# Side-chain preferences of a minibinder against a YlbF family regulator

The starting design was a three-helix minibinder of 87 residues, set against a largely helical surface of its target, a YlbF family regulator from Eubacteriales.

Target sequence: MNVYDEAHNLAHAIKNSNEFLEFDRMRGEIEKDEQVSEMLRDMQKLQLEIQTSQIQGQEVDEALISQIQSLGTMLATKPLAAEYMKAEATFSLMMNDVFQIIGDAVGMR

Starting binder sequence: SEQEQEELRESVELIKRLIQKIIRELREARRRGPGGENEIKRQKAIKFARQAIAAAIIQLIRMDPDNELYKELLEALKELVIALLAQ

In silico complex, binder last:
Amino acid sequence: MNVYDEAHNLAHAIKNSNEFLEFDRMRGEIEKDEQVSEMLRDMQKLQLEIQTSQIQGQEVDEALISQIQSLGTMLATKPLAAEYMKAEATFSLMMNDVFQIIGDAVGMR
Amino acid sequence: SEQEQEELRESVELIKRLIQKIIRELREARRRGPGGENEIKRQKAIKFARQAIAAAIIQLIRMDPDNELYKELLEALKELVIALLAQ
Repeated sequence: MNVYDEAHNLAHAIKNSNEFLEFDRMRGEIEKDEQVSEMLRDMQKLQLEIQTSQIQGQEVDEALISQIQSLGTMLATKPLAAEYMKAEATFSLMMNDVFQIIGDAVGMR
Repeated sequence: SEQEQEELRESVELIKRLIQKIIRELREARRRGPGGENEIKRQKAIKFARQAIAAAIIQLIRMDPDNELYKELLEALKELVIALLAQ
């Protein structure tokens, strides 16, 4: 048995998955639109700040919540951004599941 | 461009900071052991670790592997995966 061969098979399956192919396609489309790209980077920054507060047990700053809601409303008017965010979320969920499977298998106790 | 590199650095640093905080929470949960409020904190840290792994991978896919920041983020991701699997 060869763990590295199976790791390569997993990487190949991920790269050929519908989730990755759609995410990669939308990433390329987003890069062509500077305004949408900037808005999506700003959204990412806000989301990371919220996650940082949550892991530390801190209340999330109301200003951050307001900024996300405003940015989300503006992004919702951009069909390209909506498609990208759906593709990113779908790929992110697949990767979360892959790592959960691996973690369960090696006995995360 | 310098502006693009600085924006990339900002994004990478945010992810790295989140990763470092999650690693700290995972290590503390392991040190304290199972049960009680610690189990709730441990499960929360595990959930955030999986989310951060996904965020780091998505960021790395956007980057040139020869970029210095790529290597930095990849090393942070490896450390997070190790901390998660040690649970």

Helix 1 lay along the target stretch from R41 to Q56, with binder E7 and E10 forming salt bridges to target R41 and K45, and binder L14 and L15's predecessor, I15, covering target L48. Helix 2 presented I53, I57, I58 and I61 to an aromatic patch made of target F20, F23, F91 and F99, while binder R62 paired with target E88. Helix 3 placed L84 against target M108. All structures and effects described here came from computational prediction, and none was measured.

Each step made one edit to the reference, meaning the best design up to that point.

## Helices 1 and 2

The first step was F48→Q in helix 2, where the phenylalanine had rested against target Q54 and I55. The prediction suggested a less potent binder than the reference, and F48 was retained. The glutamine could not be placed reliably, so its contacts were unknown; it may have offered too little nonpolar surface to target I55.

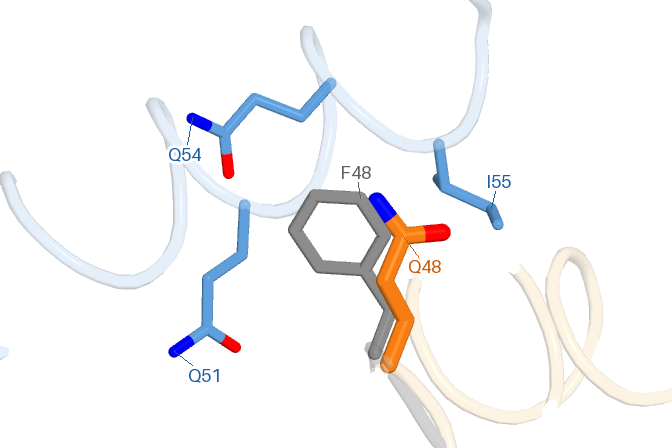
The F48→Q edit, with the old side chain in gray, the new one in orange, and target Q51, Q54 and I55 in blue. Throughout, dashed lines are the polar contacts of just the one model drawn; the text counts only contacts that most of the models share.

The edit I46→K replaced a helix 2 isoleucine that had no consistent partner on the target. Predicted binding was higher, and the variant became the reference. The lysine lay against target M108. Binder R50 also gained a hydrogen bond to target N96 and contact with target F99, which binder I57 ceased to touch. The longer side chain probably reached a terminal loop of the target that isoleucine could not.

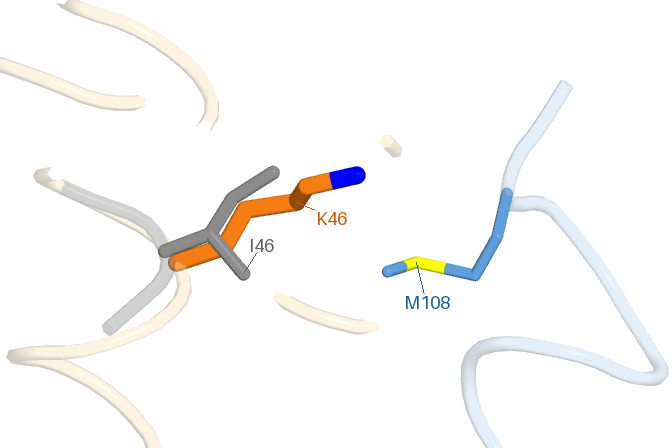
The I46→K edit with target M108.

In helix 1, I22→T altered a residue that only grazed target I55. This binder was predicted to underperform the reference by a wide margin and was set aside. Threonine grazed the same residue, so the contacts did not explain the loss. Its polarity and lower helix propensity may have unsettled the binder's own fold.

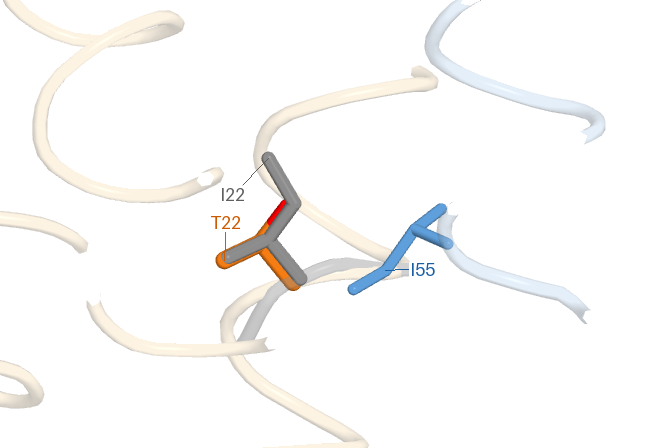
The I22→T edit with target I55.

The next step, I58→Q, changed a helix 2 residue seated against target F23, E88 and F91. The modelling indicated a more potent binder, and the edit was carried forward. The binder shifted on the target, leaving the glutamine in light contact with target Q51, E88 and S92. Binder E4 gained packing and a salt bridge with target R41, while binder E7 approached the similarly charged target D42. Binder L14, L18 and K21 lost their respective contacts with target K45, Q51 and T52. The benefit plausibly arose from the new seating as a whole more than from any glutamine contact.

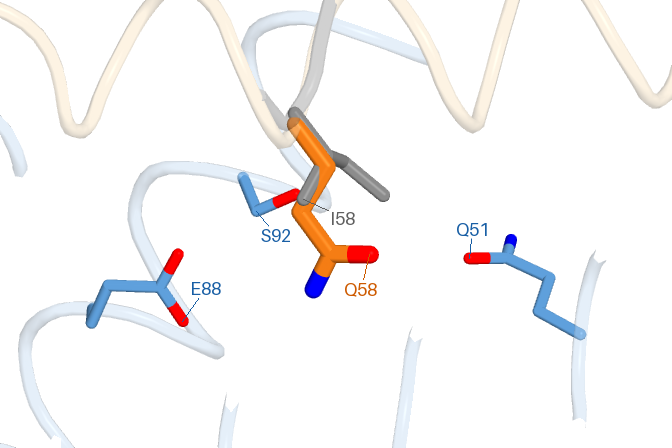
The I58→Q edit with target Q51, E88 and S92, the old binder superimposed on the new pose.

The edit Q20→R concerned a helix 1 position with no lasting target contact. Computed binding was steady, and the reference stood. Arginine found no partner either, which probably left its charge with little influence.

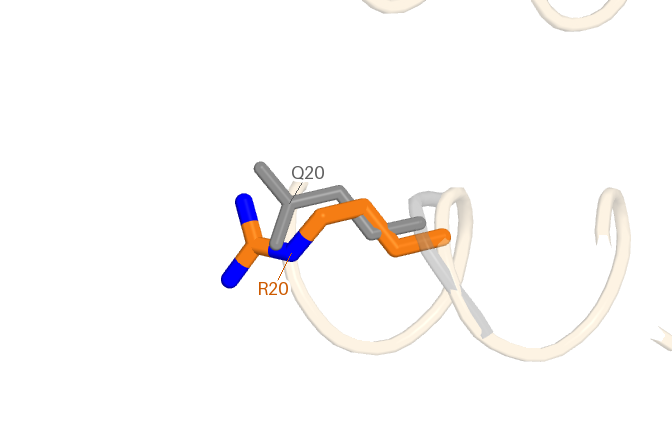
The Q20→R edit, with no target residue near enough to draw.

Next to it, K21→T replaced a lysine that lightly touched target Q56. The resulting binder underperformed the reference in the prediction, so K21 stayed. Threonine made no persistent contact, suggesting that a short, β-branched side chain could not span the gap; it may also have suited the helix less well.

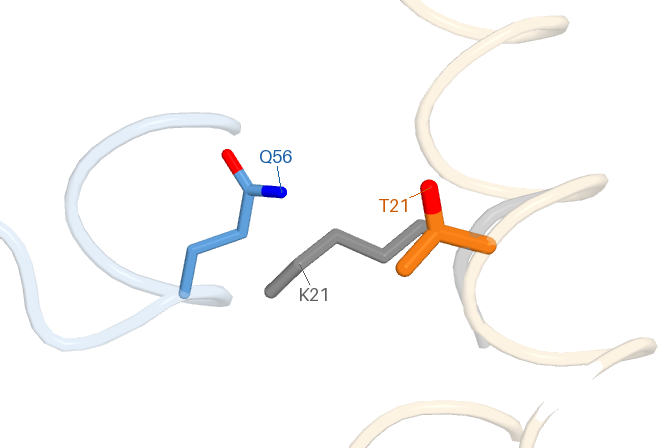
The K21→T edit with target Q56.

Near the start of helix 1, E4→D shortened the glutamate that lay against target R41 and formed a salt bridge with it. The variant was predicted to be about as potent as the reference and was not adopted. Aspartate kept the salt bridge without the packing, which therefore appeared to matter little.

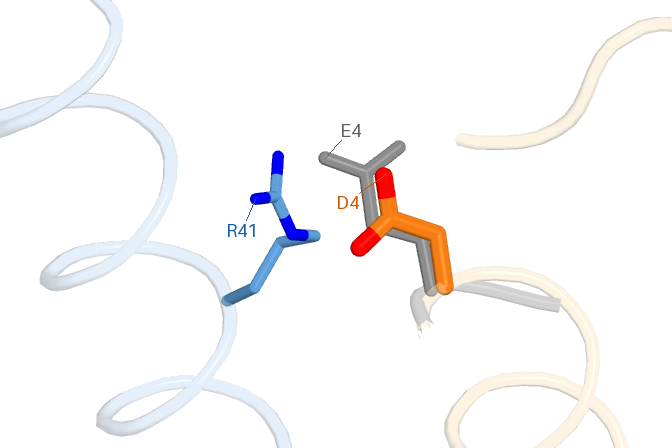
The E4→D edit with target R41.

## Helix 2 near the aromatic patch

The edit I61→Y enlarged a side chain nestled against target E88, F91 and S92. Predicted binding was far lower, and isoleucine was retained. No dependable pose emerged for the variant. A bulky ring with a polar hydroxyl may not have fitted a site that accommodated a compact aliphatic group.

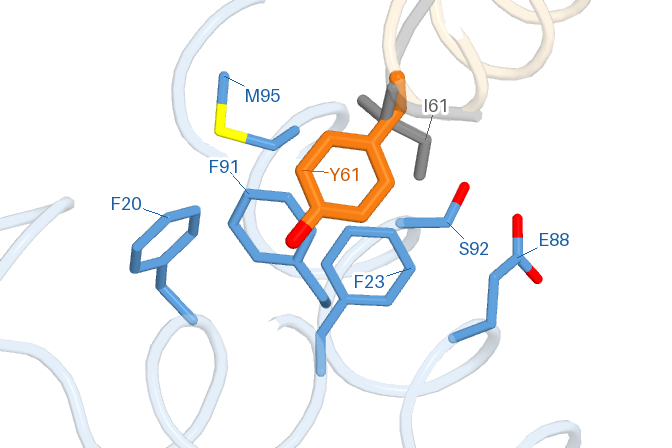
The I61→Y variant superimposed on the earlier design's pose, with target F20, F23, E88, F91, S92 and M95.

Two turns earlier, A54→S added a hydroxyl to a residue in marginal contact with target N96. In the model this binder performed like the reference, which was unchanged. Serine formed a hydrogen bond to target N96, but that bond perhaps only repaid the cost of removing water from the two polar groups.

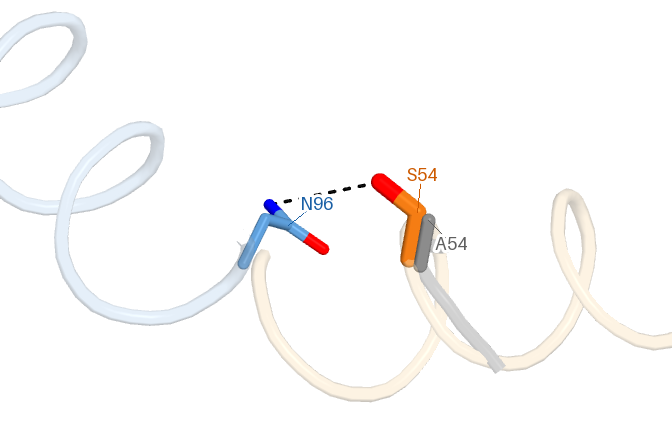
The A54→S edit with target N96.

## Along the target helix bearing R41, L48 and I55

The helix 1 edit I15→L exchanged one isomer for another at a position touching target L48. It was predicted to render the binder more potent and entered the reference. Leucine touched the same residue, so no new partner accounted for the gain. A closer fit, or leucine's greater helix propensity, may have been responsible.

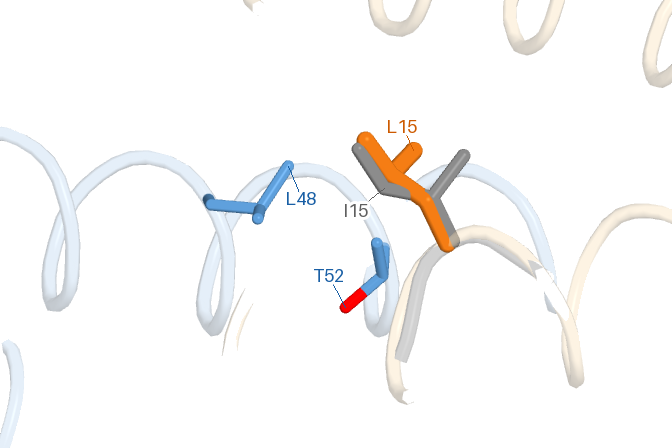
The I15→L edit with target L48 and T52.

The edit E4→D then recurred in this background, where glutamate still made both packing and ionic contact with target R41. Modelled binding was steady, and E4 remained. Aspartate again preserved only the salt bridge, while binder L85 gained contact with target V106. Side-chain length at position 4 seemed unimportant.

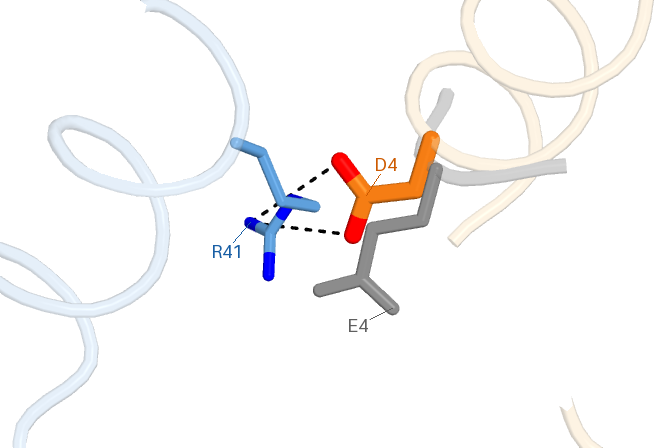
The E4→D edit beside target R41.

With F48→K, lysine replaced the helix 2 phenylalanine, which by now leaned only on target I55. The binder bearing it outperformed the reference in the prediction and took its place. Lysine maintained that contact. Its long methylene chain may have supplied nonpolar surface that glutamine lacked, while its charged tip suited solvent better than a phenyl ring. Glutamine had, however, been tried in an earlier background.

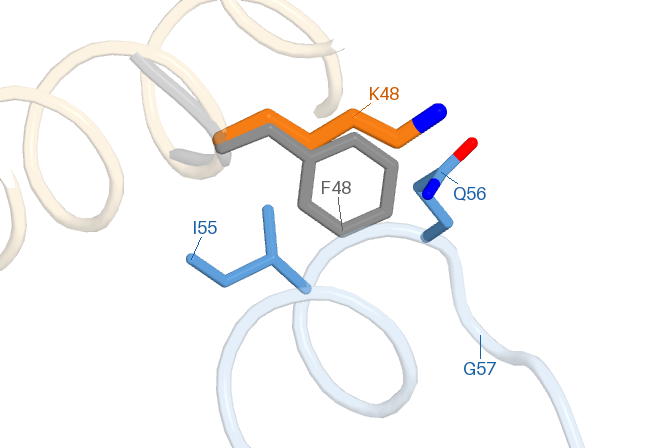
The F48→K edit with target I55, Q56 and G57.

One turn along, A52→S modified an alanine at the fringe of target I55. The expected potency was about equal to that of the reference, and alanine was kept. Serine remained just as peripheral, although the backbone of binder I61 gained a hydrogen bond to target R27. Either small residue apparently sufficed.

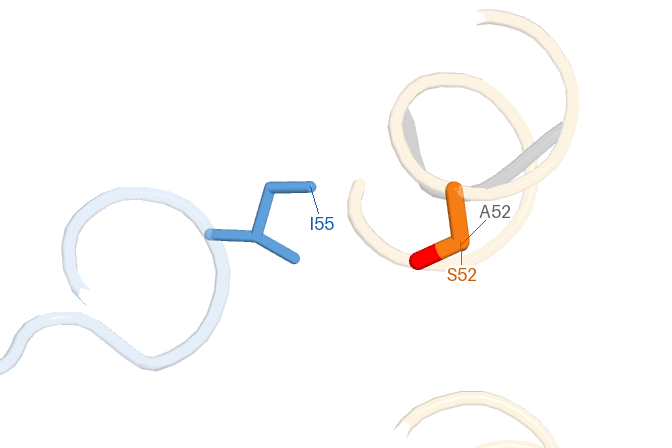
The A52→S edit with target I55.

## The target's terminal loop and the margins of helix 1

The edit K46→Y replaced a helix 2 lysine that now donated a hydrogen bond to the backbone of target R109. Predicted binding held steady, so K46 stayed. Tyrosine lay against target R109 instead, consistent with reach mattering more than charge here. Elsewhere, the backbone of binder S1 bonded to target E38, binder E4 left target R41 for the vicinity of the acidic target E38 and D42, and binder E7 moved away from target D42.

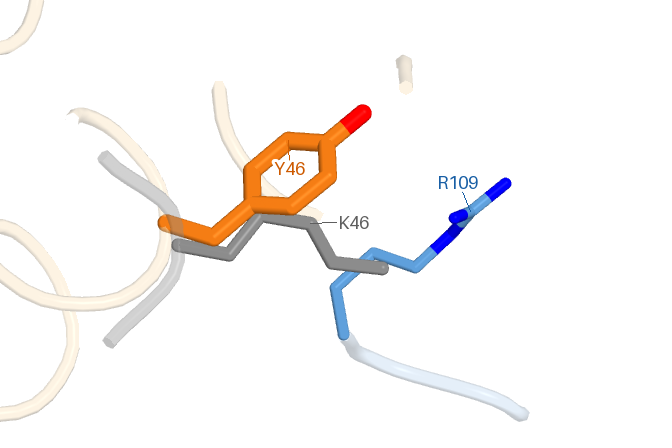
The K46→Y edit with target R109.

In helix 3, V81→M lengthened a residue in contact with target F99 and M108. This binder was computed to perform like the reference and was not carried forward. Methionine kept both partners, and binder L85 reached target V106. Valine probably already provided enough nonpolar cover.

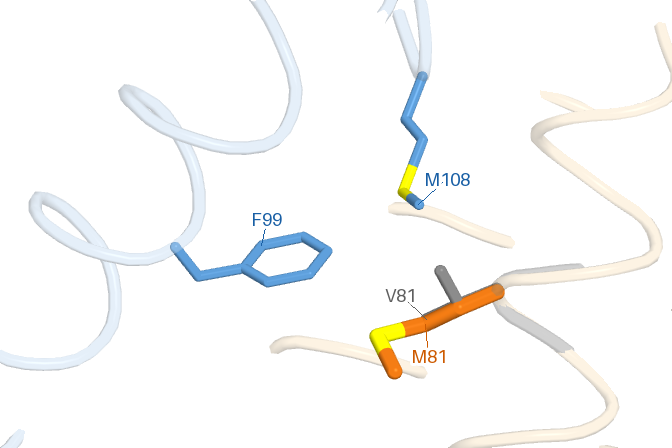
The V81→M edit with target F99 and M108.

The edit K16→R exchanged basic residues at a helix 1 site lacking any regular target contact. Predicted potency was essentially unchanged, and lysine was retained. Arginine also stayed clear of the target, as might be expected of a conservative edit outside the interface. Binder I61 lost contact with target E88 at no evident cost.

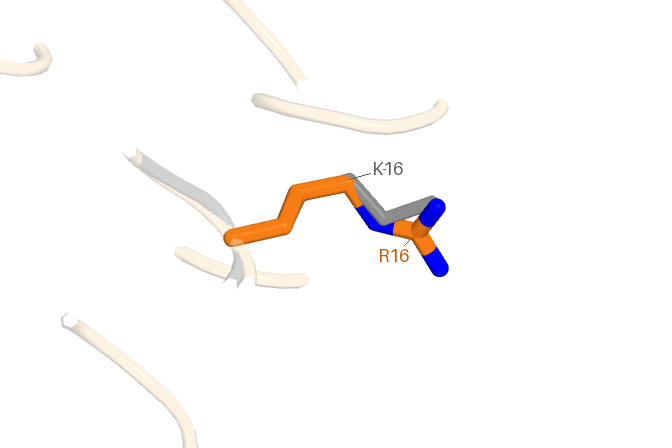
The K16→R edit, with no target residue near enough to draw.

The edit E4→Q removed the charge from the glutamate that rested on target R41 and paired with it. Computed binding was steady, and the reference stood. Glutamine retained the packing without the salt bridge, suggesting that this ion pair, probably exposed to water, contributed little.

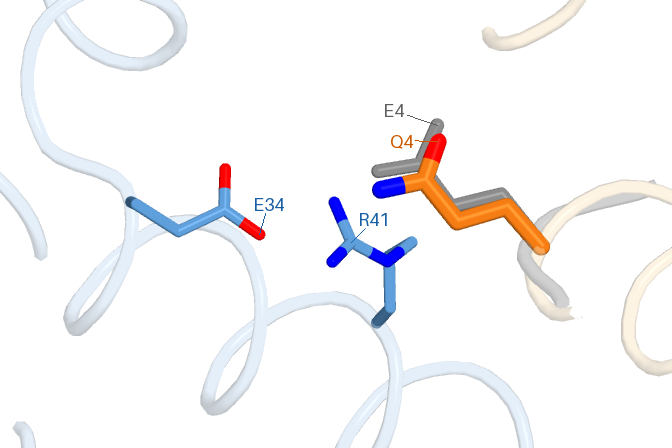
The E4→Q edit with target E34 and R41.

## The interface as a whole

The best design overall carried I15→L, I46→K, F48→K and I58→Q. Its predicted binding was far better than that of the start, and its interface was modelled with confidence.

Final binder sequence: SEQEQEELRESVELLKRLIQKIIRELREARRRGPGGENEIKRQKAKKKARQAIAAAIQQLIRMDPDNELYKELLEALKELVIALLAQ

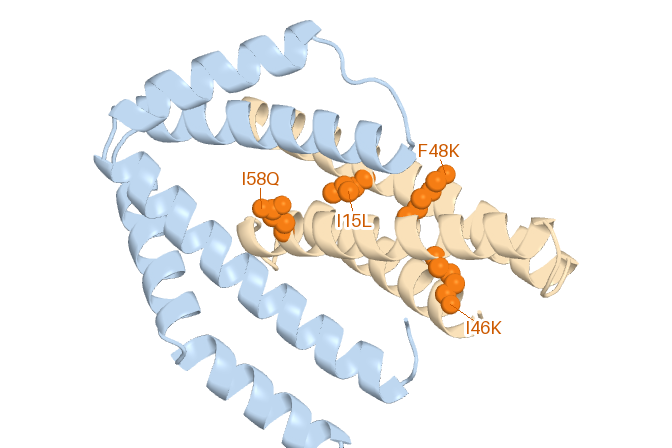
The final complex, with the target in pale blue, the binder in pale orange and the side chains that differ from the start as orange spheres.

The predictions favored a binder that covered the target with aliphatic side chains. Binder L14, L15 and L18 followed the target helix from L48 to Q56; binder I53, I57 and I61 covered the surface around target F91 and F99; and binder V81, L84 and L85 gathered around target M108. Salt bridges joined binder E10 to target K45 and binder R62 to target E88. Of these positions, only 15, 61 and 81 were varied, so the roles of the others rested on modelled contacts alone.

The preferred binder residues were leucine at 15, glutamine over isoleucine at 58, a far-reaching lysine or tyrosine at 46, and lysine at 48 and 21, beside target I55 and Q56. The edits tried at binder positions 4, 16, 20, 52, 54 and 81 made little difference, even when they added a hydrogen bond. The predictions disfavored glutamine at 48 and threonine at 21, and most strongly threonine at 22 and tyrosine at 61, two positions where they favored keeping isoleucine.